# Fitting two helices to cyclin-dependent kinase inhibitor 3

A protein surface that mixes oily and charged groups sets a binder two tasks. It must cover the nonpolar side chains closely, and it must compensate any polar group that it takes away from water. The site considered here, on cyclin-dependent kinase inhibitor 3 isoform X2 from Crotalus tigris, posed both, with leucine and tyrosine side chains lying near acidic ones.

Target sequence: MSLTHQMRSPWGKNRHLFKYPGCRFKNIKRNLQKDIDELKSHGVLDVFVLCTKRELIKYRVPHLVETYQNYGITVHHHPISDGSTPDIARCCVILNELRNCLENKRKITIHCYGGLGRSCLMEACLLLQISDTVTPQQAIDCVRELRGSGAIQTLKQYNFLYDFPETLATYLATESKQPRSVSR

Starting sequence of the 69-residue minibinder: NLDAIFIAALQALSKMSEEEALASFEKFVKEFIESNGADNAEEIKRLIPQMRRILQRIFRRRRRRRRRQ

Predicted complex (target, then binder):
């Protein structure tokens, strides 16, 4: 089964589930219980939170992660600064967790505050990793079509995506060349 | 913000031929500096190399695809 079939799961048929707006403060009203009830009504089992701890405090949800856990949601908390990118090692950890969820057919929400940038960055990286034929431009075009023209917010994020195939290859090659086998 | 303006320019340049894009990029940089340079010099100097790098990667990939055909 190709990873393309995994991308056609509930995410593809139900585009408004992939990014959960309830974690973005709109300066009007926020009810975390309603946000959680909506996630559960869509069958979401895993939430990836890309907000930094400072952002959670700033948006007055310092206990967001614990609250998700109390309601039985698995939380993958991987802070990335707004407008920025993870290093490649952290990126690989996030992608591995995303792939594991998809392979087990678990519904996922990825969210960050201040817009779509970080979540769409990770979506684009996933497309690049699972497909041999998707170019960085095609991955960017895909997430912009799904999420809007502001999906990738900074040139730093664009550079990360255009560099990603090479950065990943270099990272994996470096890991395989220097194994620690001294304890023989 | 300046990232949004540069991203819009990048998207337009990526649709051109390599020769057109390089010429248009240098024109964009010159005109943008003339219009905005005094107040934004540090950010412009940060963004220009990033944009150039992206364009170089786009066109390097297109040259490789043409050689396969």
């Amino acid at each position: 089964m190709s990873l393309t079939h995994q991308m056609r799961s509930p995410w593809g048929k139900n585009r408004h589930l992939f990014k959960y707006p309830g974690c973005r403060f709109k300066n009007i009203k926020r009810n975390l219980q309603k946000d959680i009830d909506e996630l559960k009504s869509h069958g979401v089992l895993d939430v990836f939170v890309l907000c930094t701890k400072r952002e959670l405090i700033k948006y007055r949800v310092p206990h967001l992660v614990e609250t998700y856990q109390n309601y039985g949601i698995t939380v993958h908390h991987h802070p990335i600064s707004d407008g920025s990118t993870p290093d490649i090692a952290r990126c690989c950890v996030i992608l591995n967790e995303l792939r594991n969820c998809l392979e087990n057919k678990r519904k996922i929400t990825i969210h960050c505050y201040g817009g779509l940038g970080r979540s769409c960055l990770m979506e684009a990286c996933l497309l690049l990793q699972i497909s041999d034929t998707v170019t960085p431009q095609q991955a960017i075009d895909c997430v912009r079509e799904l999420r809007g023209s502001g999906a990738i917010q900074t040139l730093k994020q664009y550079n990360f995506l255009y560099d990603f195939p090479e950065t990943l290859a270099t990272y994996l090659a470096t890991e395989s060349k220097q194994p620690r086998s001294v304890s023989r | 913000n300046l990232d949004a303006i540069f991203i819009a320019a990048l998207q337009a340049l990526s649709k051109m031929s390599e020769e057109e894009a390089l010429a248009s990029f240098e024109k964009f940089v010159k005109e943008f500096i003339e219009s905005n340079g005094a107040d934004n010099a540090e950010e412009i100097k940060r963004l220009i190399p990033q944009m150039r790098r992206i364009l170089q990667r786009i066109f390097r990939r297109r040259r490789r695809r043409r050689r396969r055909q």

All structures and changes in binding came from computation, and none was measured. Each variant was made from the best design so far, called the working design, and compared with it. Residues numbered below 70 belong to the binder, and those above 130 to the target.

## Along the binder's second helix

The edit M51V replaced a methionine that only grazed the target's L155. For this variant, the predicted strength of binding shrank. The valine did rest against L155, so the contacts did not explain the loss, although a β-branched residue is generally less suited to a helix than methionine.

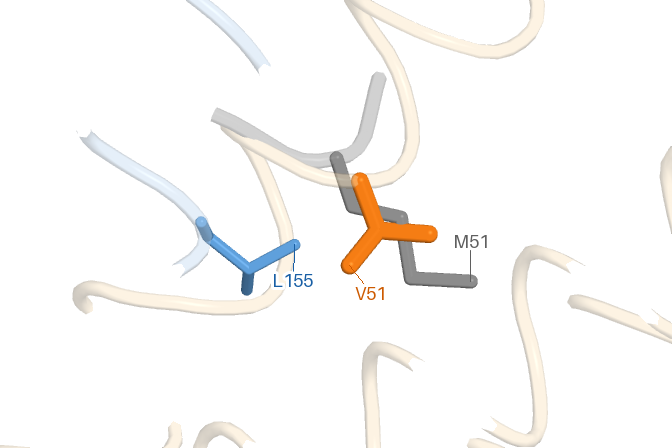
M51V beside L155, with the old side chain in gray, the new one in orange and target residues in blue. Dashes in these pictures mark polar contacts in a single prediction; the discussion ignores those that don't recur across predictions.

R53A removed an arginine that formed a salt bridge with the target's D163. It left the modelled hold on the target looser. Alanine merely brushed N159, and a methyl group offers nothing to a carboxylate, so D163 probably missed its polar partner.

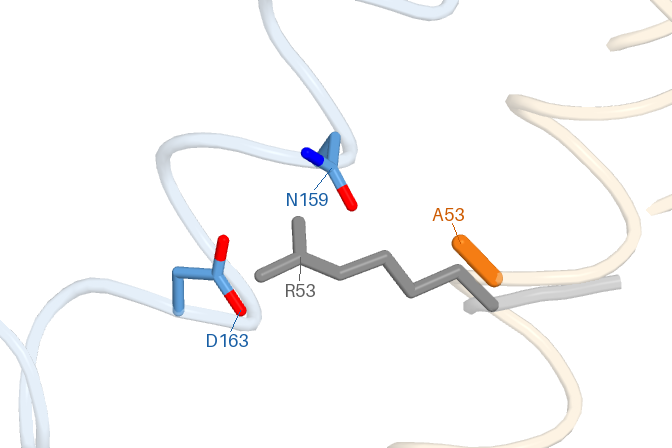
R53A with the target's N159 and D163.

I58N put a small amide in place of an isoleucine lying against the target's Y162. The predicted effect on binding was severely detrimental. No reliable bound arrangement emerged, and one could only infer that asparagine offered too little surface to the tyrosine ring.

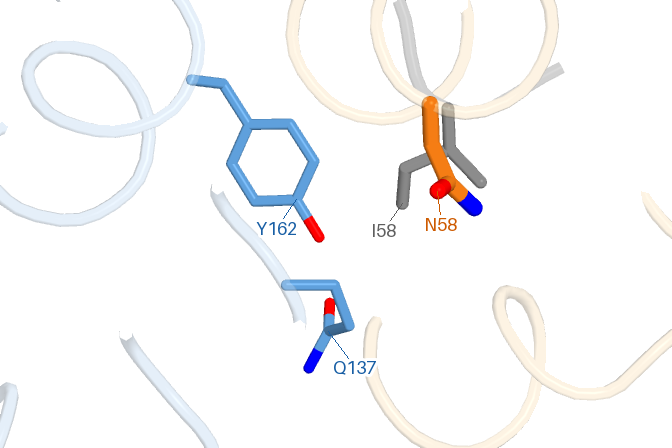
I58N with the target's Q137 and Y162.

R65V changed an arginine in marginal contact with the target's T135. It made computed binding essentially no different. Valine found no lasting partner, and the salt bridge from the binder's R60 to E166 disappeared, suggesting that neither contact mattered much. The starting sequence remained the working design.

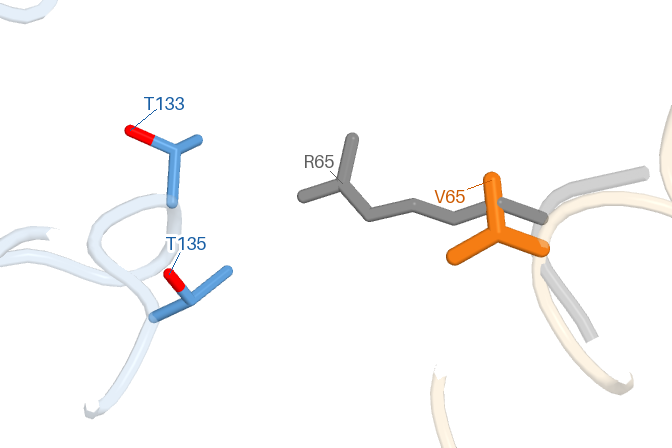
R65V with the target's T133 and T135.

## The start of the first helix

D3Y replaced an aspartate that sat against the target's T154 and hydrogen-bonded to the backbone of L155. The model suggested that it greatly hindered recognition of the target. The complex could not be placed with confidence. A carboxylate can accept a hydrogen bond from a backbone NH, and the bulky ring presumably could not reproduce that fit.

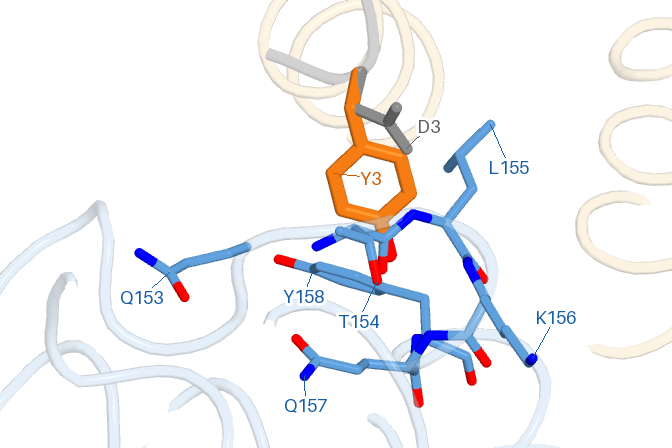
D3Y, laid onto the earlier design's pose, with the target's T154, L155 and their neighbors.

I7Q altered an isoleucine nestled among the target's Q153, T154, L155 and Y158. This variant was expected to bind far less strongly. It too lacked a trustworthy docked structure. Glutamine likely brought an amide into a sheltered spot that suited compact hydrocarbon.

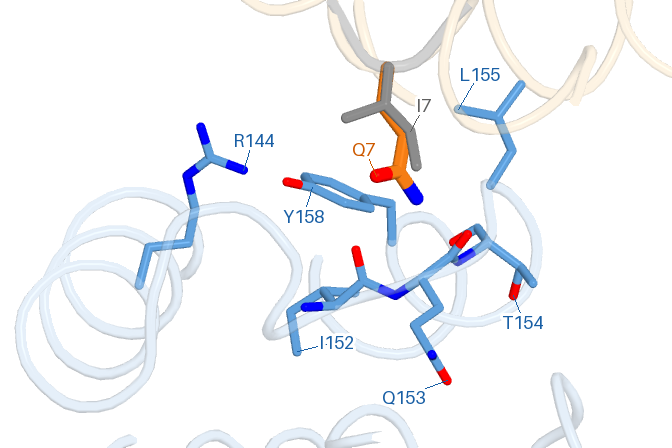
I7Q, laid onto the earlier design's pose, with target residues including Q153, T154, L155 and Y158.

## Around the target's tyrosines

I58H exchanged the isoleucine against the target's Y162 for histidine. Here the predicted strength of binding grew, and the variant became the working design. H58 lay against both Q137 and Y162 and hydrogen-bonded to the tyrosine. Elsewhere, the binder's Q11 gained a hydrogen bond to Q137, while R60 lost its bridge to E166. Polarity alone therefore could not explain the asparagine result. The imidazole probably supplied a broad packing face together with a well-placed polar atom.

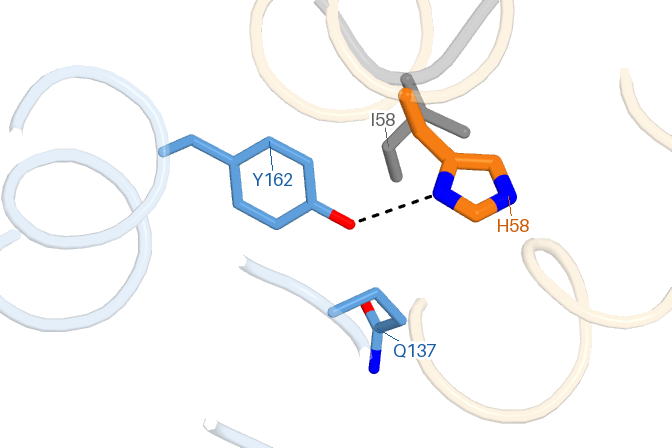
I58H with the target's Q137 and Y162.

I7Q was then made in this new background, where the isoleucine touched the target's Q153, T154 and Y158. It left the computed hold far looser, again with no dependable bound structure. H58 evidently could not make up for the loss of nonpolar packing on the other helix.

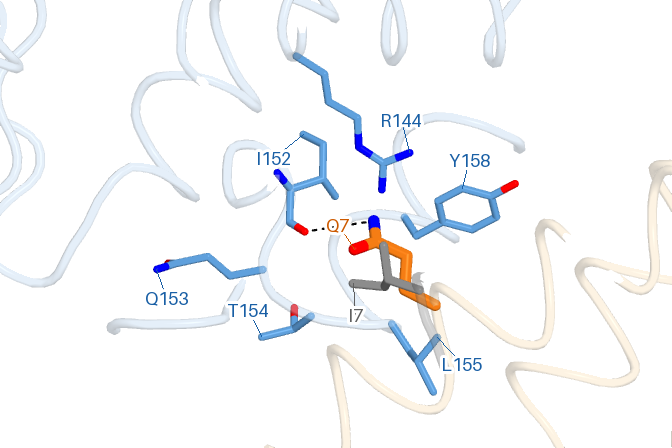
I7Q in the H58 background, with target residues including Q153, T154 and Y158.

R61Y replaced an arginine that now touched the target's P136, hydrogen-bonded to the backbone of Y162 and formed a salt bridge with E166. The predicted effect was favorable, and the edit joined I58H in the working design. Tyrosine kept the P136 contact and the backbone hydrogen bond and also leaned on Y162, while the binder's I54 gained contact with L155. Aromatic rings pack well against proline and tyrosine, which plausibly outweighed the lost charge pair, especially as the binder's R57 still paired with E166.

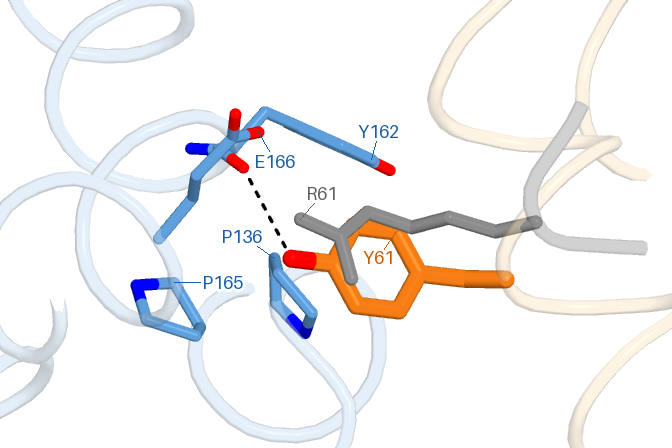
R61Y with the target's P136, Y162, P165 and E166.

## Both sides of the L155 region

D3E lengthened the acidic side chain that met the target's T154 and the L155 backbone. It made modelled binding about the same and was not kept. Glutamate preserved both interactions, while the binder's I7 regained L155 and R64 paired with E166. Set beside D3Y, this suggested that the carboxylate mattered more than its exact reach.

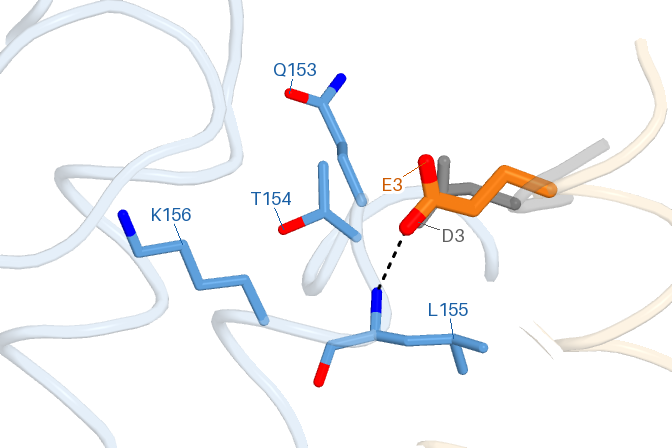
D3E with the target's Q153, T154, L155 and K156.

R53H changed the arginine bridging to the target's D163, which by now also hydrogen-bonded to N159. The model suggested little effect on recognition, and R53 stayed. Histidine hydrogen-bonded to D163, and the binder's Q50 gained a hydrogen bond to N159. Given the alanine result, the position seemed to need a polar partner for D163, though not necessarily a salt bridge.

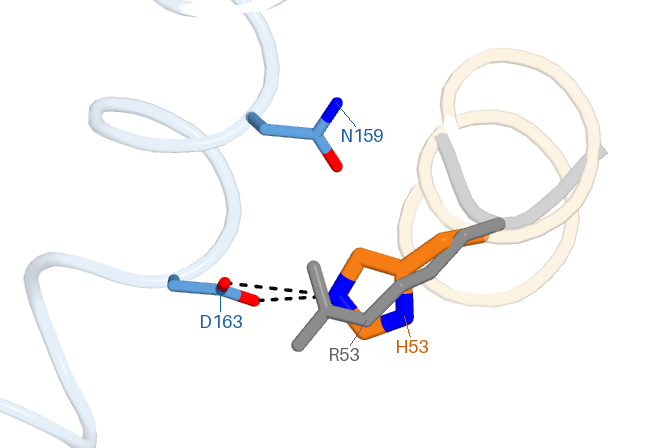
R53H with the target's N159 and D163.

L47I swapped a leucine resting on the target's L155 for its isomer. The variant was predicted to bind less strongly. Isoleucine still met L155, but the binder's I54 lost that contact, and Q50 lost its hydrogen bonds to the K156 backbone and N159. New contacts from the binder's Q11 to D141, S14 to Q137 and Y61 to T135 did not compensate. Branching nearer the backbone may have shifted how the helix sat.

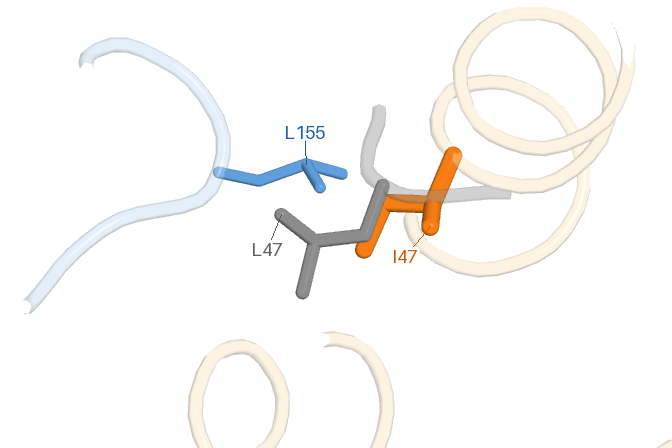
L47I with the target's L155.

## The margins of the interface

Q11V removed a glutamine that hydrogen-bonded to the target's Q137 and Y158 and lay against R144. The predicted strength of binding persisted, and the edit was not adopted. Valine only skimmed R144 and Y158, while the binder's R64 paired with E166. The glutamine's hydrogen bonds may have been worth little more than those it could make with water.

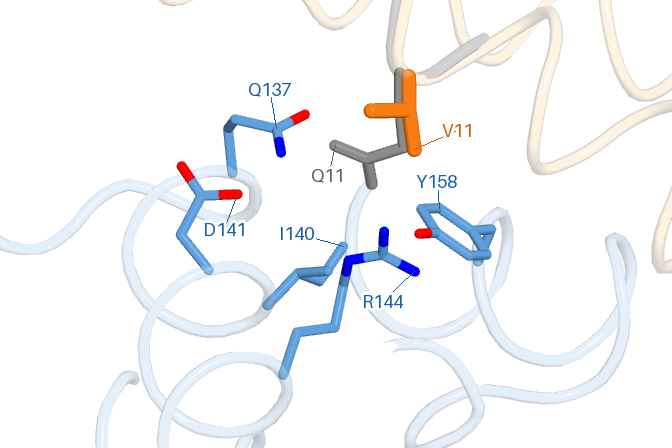
Q11V with target residues including Q137, R144 and Y158.

R68E reversed a charge in the binder's tail, where the arginine had no persistent target partner. It left the computed hold much as it was and was not carried forward. Glutamate found no partner either, as suited a position outside the interface, although the backbone of the binder's Q50 lost its hydrogen bond to N159.

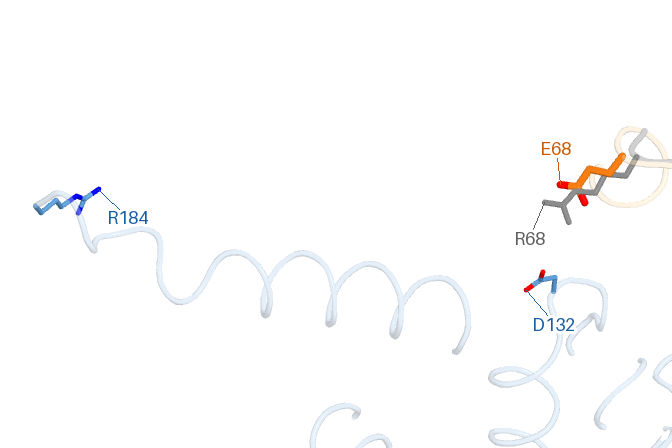
R68E with the target's D132 and R184.

Q11W placed an indole where the glutamine met the target's Q137, R144 and Y158. Its predicted effect was detrimental. Tryptophan lay against R144 without the old hydrogen bonds, and the binder's K15 gained a salt bridge to D141, but Q50 lost its contacts with L155, K156 and N159. Since valine had also given up the hydrogen bonds, bulk that displaced the binder was the likelier cause.

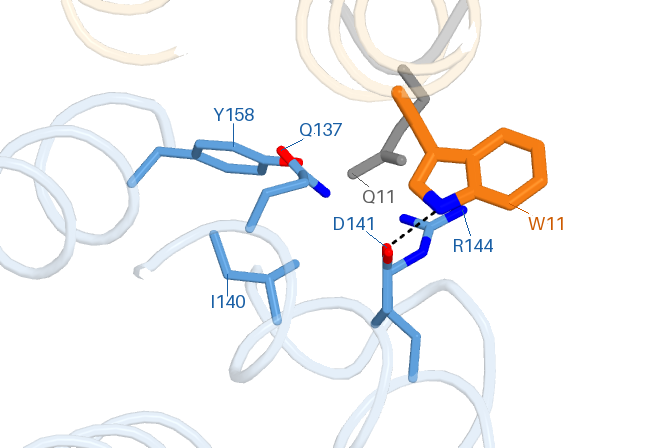
Q11W with target residues including Q137, D141, R144 and Y158.

## What the site asked of a binder

The best design carried I58H and R61Y. It was predicted to bind far better than the starting design, with a confidently modelled interface.

Final sequence: NLDAIFIAALQALSKMSEEEALASFEKFVKEFIESNGADNAEEIKRLIPQMRRILQRHFRYRRRRRRRQ

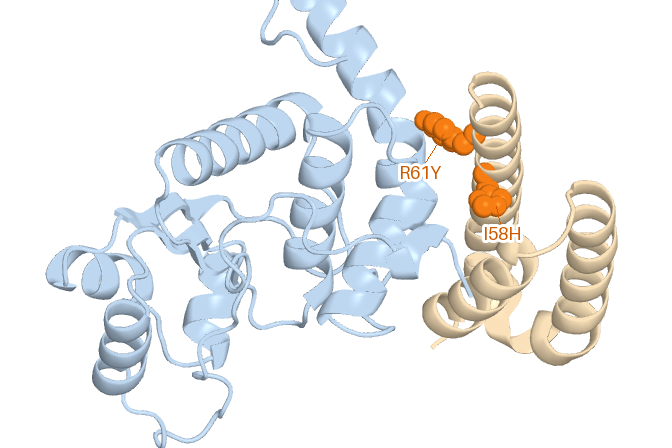
The final complex, with the target in pale blue, the binder in pale orange and the side chains of I58H and R61Y as orange spheres.

The predictions favored a nonpolar center over the target's L155 and Y158, with isoleucine at binder position 7, leucine at 47 and methionine at 51. The binder's F6, L10 and I54 completed this layer but were never varied. Around the target's Y162, the predictions favored rings that could also hydrogen-bond, namely histidine at 58 and tyrosine at 61.

Among the polar contacts, they favored a carboxylate at position 3 for the L155 backbone and arginine or histidine at 53 for D163. The binder's Q50 and R57 added hydrogen bonds and salt bridges, though neither was edited. Position 11 accepted glutamine or valine, and positions 65 and 68 tolerated the edits tried. The changes to avoid, by these predictions, were large rings at 3 or 11, amides at 7 or 58, alanine at 53 and β-branching at 47 or 51.